Q: The target is TfoX C-terminal domain-containing protein from a Bacteroidales bacterium, possibly just one domain of it.

Target sequence: MEDDLTEVLNIGKETARKLNEVGIDSFETLVHLGTEQVFKKLKSKDPNTCINLLYSVEGAIEGIKWNQISKERKLELTEFFRNNS

Starting minibinder: SRFLRALLRQAISFAEELAEILRAGGSLSPREQRRIVEALRESVVDAFAILFKAPGLSRAEKQVYRRTLSQQVAILNKRLRELAAEEERERQ

Computed backbone of the complex, before any changes:
Amino acid sequence: MEDDLTEVLNIGKETARKLNEVGIDSFETLVHLGTEQVFKKLKSKDPNTCINLLYSVEGAIEGIKWNQISKERKLELTEFFRNNS
Amino acid sequence: SRFLRALLRQAISFAEELAEILRAGGSLSPREQRRIVEALRESVVDAFAILFKAPGLSRAEKQVYRRTLSQQVAILNKRLRELAAEEERERQ
């Protein structure tokens, strides 16, 4: 379980553990739900879930380093974070 | 192969949905377009889930398939976000 998600770019052991705790244990499930829905699940479990985790999930889903997410997408995610914190 | 059969099944499902919308005889609304793109995303994810469970898949092959799935879904998700914004504007 840990090894499956930890092989995904931007997902370390701690992030994989948090995803497993909300029932996300495969890359296919992560991709199917999408960034916003995954974040909502994480936030509902841990109210202190931060914007950096939101970016990490997006990068993992897109298959790019989280600091390479487009400016447009980062703006969308920042607005999403404000509306759901 | 299992991958090809999964892709064919999903292509048929997508074509059936698109044909139904086109048979209605109008231009596609943002809502209808979103429905099509959502169906395509579901089909792509389902096909790769089948492929990923294939026996004998190497670690390298798994990584290639993950990246391919990510790239395809990223394109579809971007389109879905655009269509959702268009739907919201139309409701106002």
């Amino acid at each position: 379980m840990e090894d499956d998600l930890t092989e995904v770019l931007n997902i370390g052991k701690e992030t994989a553990r948090k995803l497993n705790e909300v029932g996300i244990d495969s890359f296919e499930t992560l991709v199917h739900l999408g960034t916003e829905q995954v974040f909502k699940k994480l936030k509902s479990k841990d109210p202190n879930t931060c914007i950096n985790l939101l970016y990490s999930v997006e990068g993992a889903i897109e298959g790019i380093k989280w600091n390479q997410i487009s400016k447009e997408r980062k703006l969308e995610l920042t607005e999403f974070f404000r509306n759901n914190s | 192969s299992r991958f090809l059969r999964a892709l064919l099944r999903q292509a048929i499902s997508f074509a059936e949905e698109l044909a139904e919308i086109l048979r209605a005889g109008g231009s596609l609304s943002p809502r209808e377009q979103r429905r099509i793109v959502e169906a395509l995303r579901e089909s792509v994810v389902d096909a790769f889930a089948i492929l990923f469970k294939a026996p004998g898949l190497s670690r390298a092959e798994k990584q290639v398939y993950r990246r391919t799935l990510s790239q395809q879904v990223a394109i579809l998700n971007k389109r879905l976000r655009e269509l959702a914004a268009e739907e919201e504007r139309e409701r106002q």

A: All structures and binding outcomes here are predictions, with no experimental affinity measurements behind them.

Q: What does R66Y+L69P do to the binder?

A: The modelled interaction gets weaker. Neither the starting design nor this mutant can be placed reliably on the target, so there are no contacts to compare. Both swaps lie in the binder's third helix, where tyrosine removes a positive charge and proline may disrupt the backbone. Either could be responsible. The starting design remains the current lead.

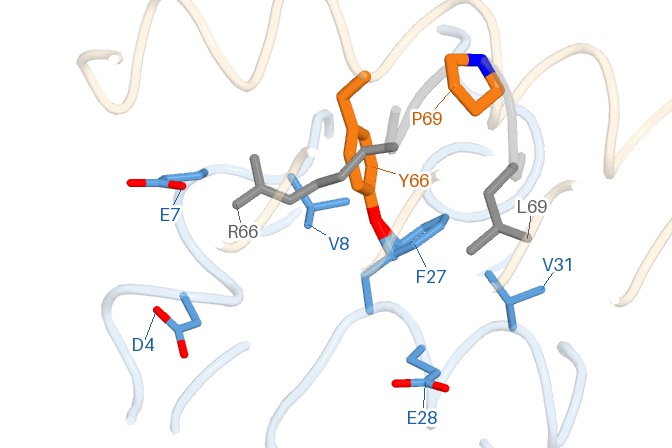
R66Y+L69P near target residues E7, F27, E28 and V31, with old side chains in gray, new ones in orange and target residues in blue. Dashes in these pictures mark polar contacts in a single prediction; a bond that most other predictions lack is treated as absent in the text.

Q: How does A49P+V73I fare?

A: Predicted binding is essentially unchanged. Proline enters the binder's second helix, and a slightly larger hydrophobic side chain enters the third. The binder's position stays uncertain, so this says little about whether a well-formed interface would tolerate either swap. Neither is kept.

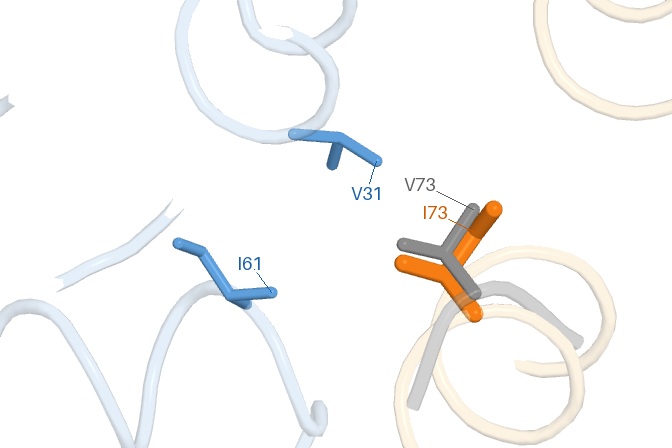
V73I near target residues V31 and I61.

Q: What about R66H?

A: It is predicted to diminish binding, and is dropped. Histidine is shorter than arginine and mostly uncharged at neutral pH. Losing a positive charge may matter against a target with many acidic residues, but there is still no dependable binding arrangement to confirm that.

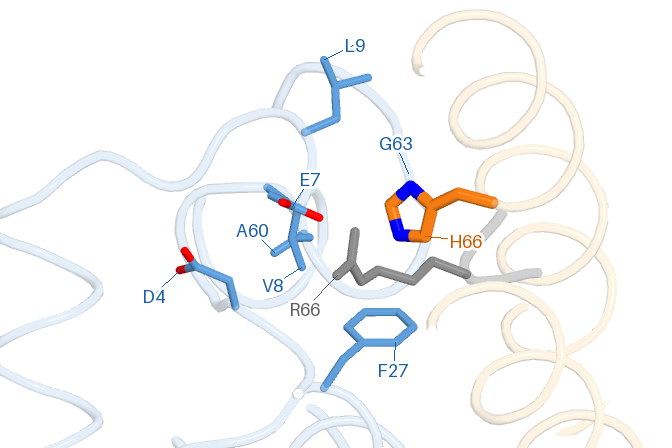
R66H near target residues D4, E7, V8 and F27.

Q: And L69F+V73A?

A: This pair weakens the modelled interaction. It enlarges one hydrophobic side chain and shrinks another about a turn away on the binder's third helix. With the docking unresolved, contacts cannot explain the loss or assign it to either swap. The current lead stands.

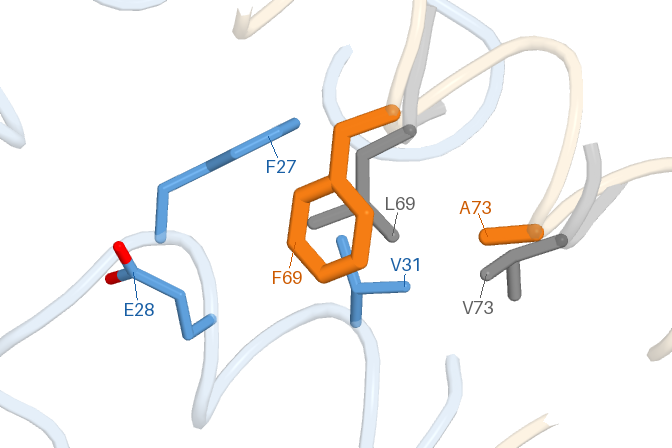
L69F+V73A near target residues F27, E28 and V31.

Q: What happens with R66F?

A: Predicted binding declines, again without a settled placement on the target. Tyrosine, histidine and phenylalanine have each appeared at binder position 66 in a weaker-binding model, though tyrosine came with another swap. All trade a long, flexible, positive side chain for a ring, which suggests that arginine's charge or reach is useful. R66 stays.

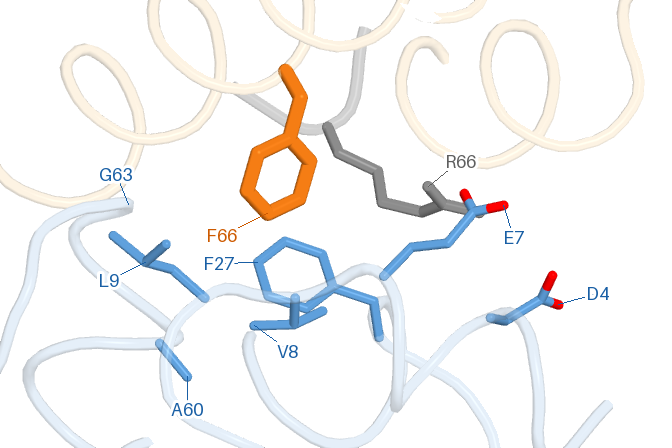
R66F near target residues D4, E7, V8 and F27.

Q: How does A49D+K78E compare?

A: The modelled interaction is weaker than the current lead's, so the pair is discarded. It adds an acid to the binder's second helix and reverses a positive charge on the third. Repulsion from the acidic target is plausible, but no trustworthy complex shows it, and the two effects cannot be separated.

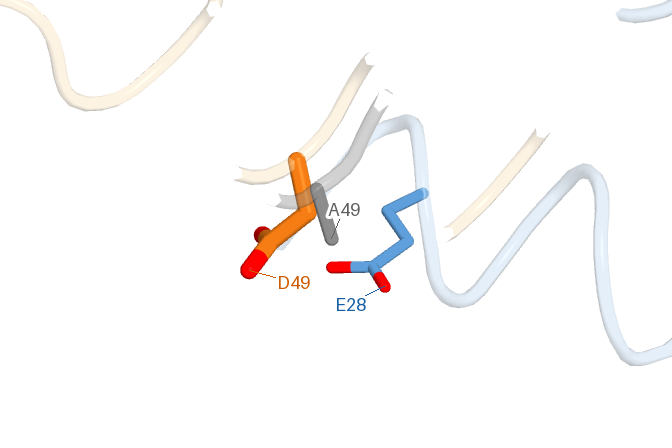
A49D near target residue E28.

Q: What does K53R do?

A: It is predicted to boost binding. The binder now takes up a definite position, with R53 on its second helix forming a salt bridge to the target's E28. Lysine is positive too, so the advantage probably comes from arginine's longer reach and its broad guanidinium group, which pairs well with a carboxylate. This mutant becomes the current lead.

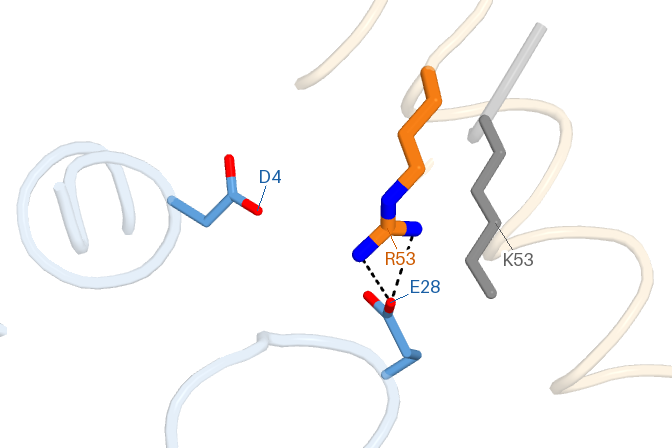
K53R near target residues D4 and E28.

Q: What comes of adding A49G+F52H?

A: The modelled interaction gets much stronger. Both swaps are on the binder's second helix. A49 rested against the target's E28, which G49 only grazes. F52 lay against the target's F27 and E28, whereas H52 sits against its D4.

The change spreads further. The binder's F48 takes up contact with F27 and E28, while its L69 leaves the target's F27 and V31. Binder D46 also comes close to E28, a potentially repulsive pairing. Perhaps the smaller side chains let the helix settle differently, with polar histidine suiting the acidic D4, but neither swap can be credited alone. Both pass into the current lead.

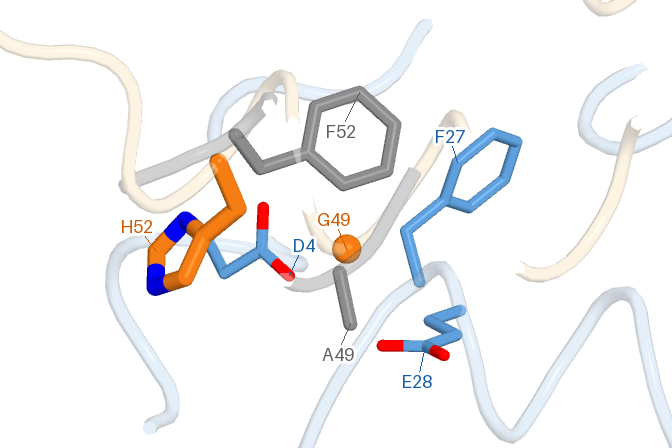
A49G+F52H near target residues D4, F27 and E28.

Q: And S70Q?

A: Binding gets stronger in the prediction. On the binder's third helix, S70 made a hydrogen bond to the backbone of the target's I61 and touched E62. Q70 instead bonds to the backbone of the target's A60 and fits against F27 and G63. Glutamine's extra length probably lets it cover more surface while still satisfying a backbone partner. The current lead now carries K53R+A49G+F52H+S70Q.

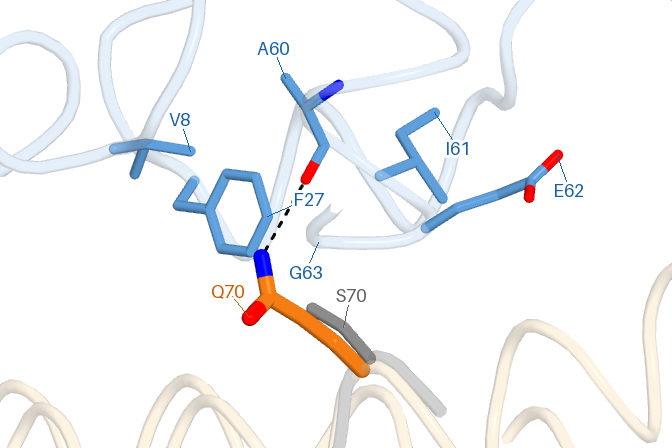
S70Q near target residues F27, A60, I61, E62 and G63.

Q: What is the effect of R67Y?

A: It is predicted to diminish binding sharply. R67, on the binder's third helix, had no lasting contact with the target, while Y67 leans on the target's G63. Binder V45 also gains contact with target E28, and binder Q70 with target E62. These additions do not explain the loss, although removing a positive charge might. More contact need not mean better predicted binding, and R67 is retained.

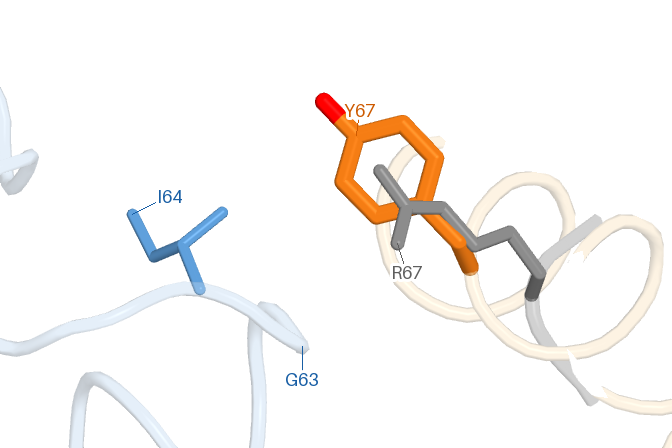
R67Y near target residues G63 and I64.

Q: How about L57V?

A: The modelled interaction holds about level. Position 57 lies in the loop between the binder's second and third helices, and neither leucine nor valine consistently touches the target. A modest hydrophobic swap away from the interface seems to matter little. The current lead keeps leucine.

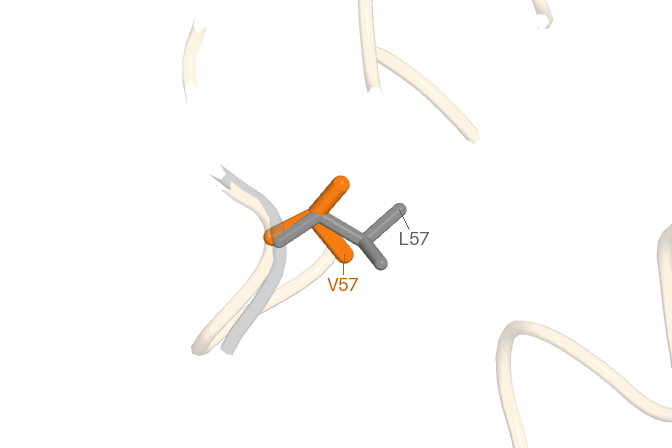
L57V, with no target residue close enough to be drawn.

Q: What does K78L bring?

A: The modelled interaction gets much weaker. Neither side chain at this site on the binder's third helix has a persistent target contact, yet the interface shifts. Binder R41 loses its hydrogen bonds to the backbone of the target's V31 and H32. Meanwhile binder V45 gains contact with target E28 and V31, binder R59 forms a salt bridge with target E7, and binder D46 moves away from E28.

The lost backbone bonds may outweigh those gains, though why this swap disturbs them is unclear. K78E also removed this positive charge in a mutant with weaker predicted binding, so longer-range attraction may contribute. K78 stays.

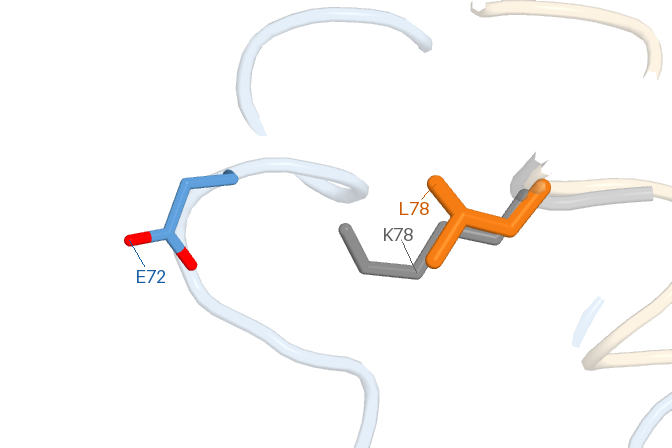
K78L near target residue E72.

Q: What happens with Q70N?

A: Predicted binding falls steeply, and the binder no longer has a well-defined place on the target. Asparagine keeps glutamine's amide but is one methylene shorter. It probably cannot both reach the backbone of the target's A60 and lie against F27 and G63 as Q70 does. The swap is not carried forward.

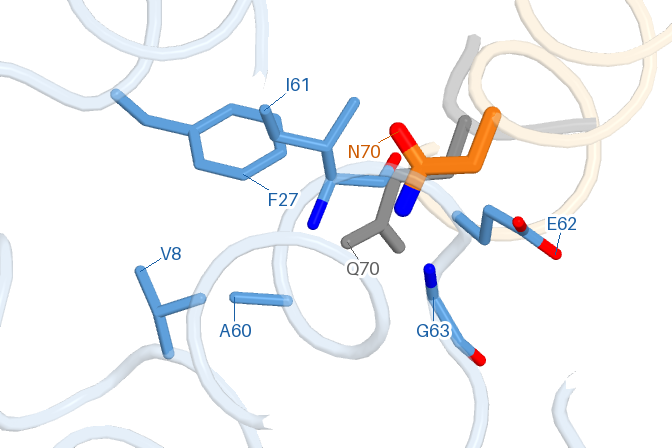
Q70N near target residues F27, A60 and G63.

Q: And R81F?

A: It greatly weakens the modelled interaction. R81, toward the end of the binder's third helix, forms a salt bridge with the target's E76 and lies against the target's R73 despite their matching charges. With phenylalanine, the docking becomes uncertain. The ring would relieve that repulsion but cannot make the salt bridge, which suggests the bridge matters more. The current lead keeps R81.

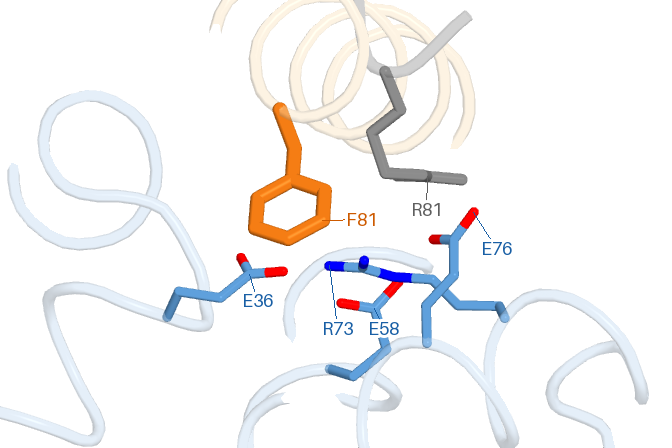
R81F near target residues R73 and E76.

Q: What does A47Q change?

A: It makes no appreciable difference to predicted binding. Position 47 is on the binder's second helix, but neither alanine nor glutamine engages the target consistently. Both suit a helix, and the longer side chain apparently finds no partner. The swap is left out.

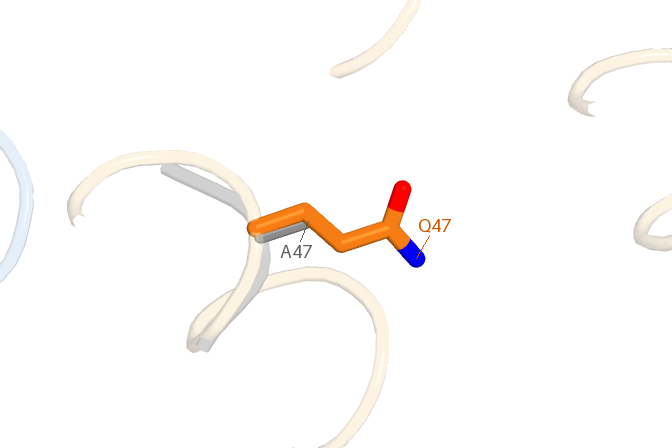
A47Q, with no target residue close enough to be drawn.

Q: How does R53W+Q70T turn out?

A: The modelled interaction becomes far weaker, and the binder's placement is no longer reliable. In the current lead, R53 only brushes the target's E28, while Q70 bonds to the target's A60 backbone and contacts F27 and G63. Short, branched threonine probably lacks the necessary reach, in keeping with Q70N. Tryptophan also adds bulk and removes a charge, however, so the loss cannot be pinned on one swap. Neither is kept.

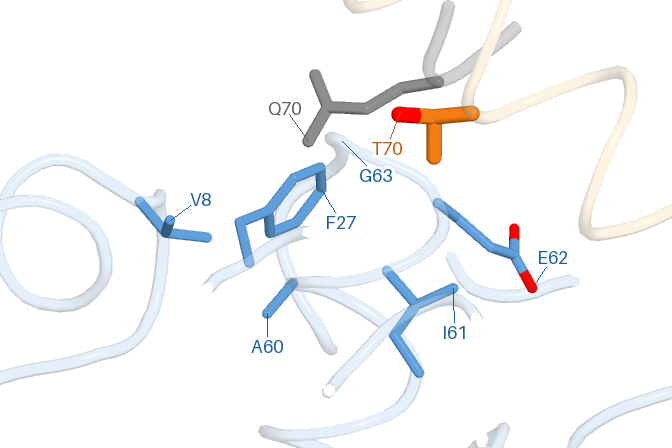
Q70T near target residues F27, A60 and G63.

Q: What about A74L?

A: This swap is predicted to diminish binding greatly. A74, on the binder's third helix, sits against the target's E62, and with leucine no clear binding arrangement emerges. The likely reason is that a methyl group fits here, while a bulky hydrophobic side chain crowds the glutamate. A74 stays.

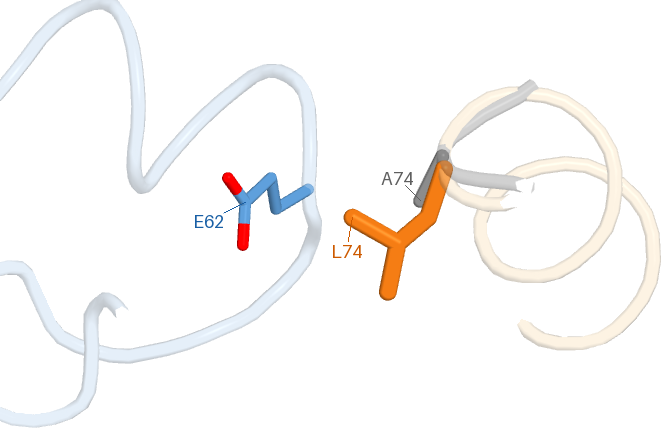
A74L near target residue E62.

Q: Which design comes out best overall?

A: The one carrying A49G+F52H+K53R+S70Q. Its predicted binding is far stronger than the starting design's, and its modelled interface is well defined.

Final sequence: SRFLRALLRQAISFAEELAEILRAGGSLSPREQRRIVEALRESVVDAFGILHRAPGLSRAEKQVYRRTLQQQVAILNKRLRELAAEEERERQ

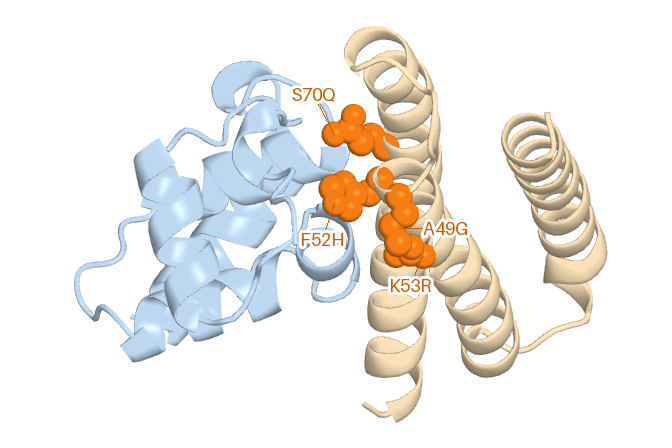
The whole final complex, with the target in pale blue, the binder in pale orange and side chains that differ from the start as orange spheres.

Q: What does this target want from a binder?

A: The predictions favor a hydrophobic center surrounded by polar contacts. On the binder's second helix, aromatic F48 covers the target's F27, E28 and V31, V45 meets its H32, and R41 bonds to the backbone of V31 and H32. Binder H52 lies against the target's E2 and D4 and bonds to the E2 backbone, and is favored together with glycine at 49. Arginine is preferred to lysine at binder position 53, although its salt bridge does not persist in the final design.

On the third helix, the predictions favor arginines at 66 and 81, which pair with the target's E7 and E76, with R66 also touching F27. Binder position 70 suits glutamine, long enough to reach the target's A60 backbone while contacting F27 and G63. Hydrophobic V73 of the binder rests on the target's V31, and position 74 suits a small side chain beside the target's E62.

Conservative or helix-friendly swaps at binder positions 57 and 47, respectively, change little. The predictions argue against rings in place of R66 or R81, shorter side chains at 70, bulk at 74, and hydrophobic replacements for R67 or K78, even though those positive residues make no lasting contact with the target.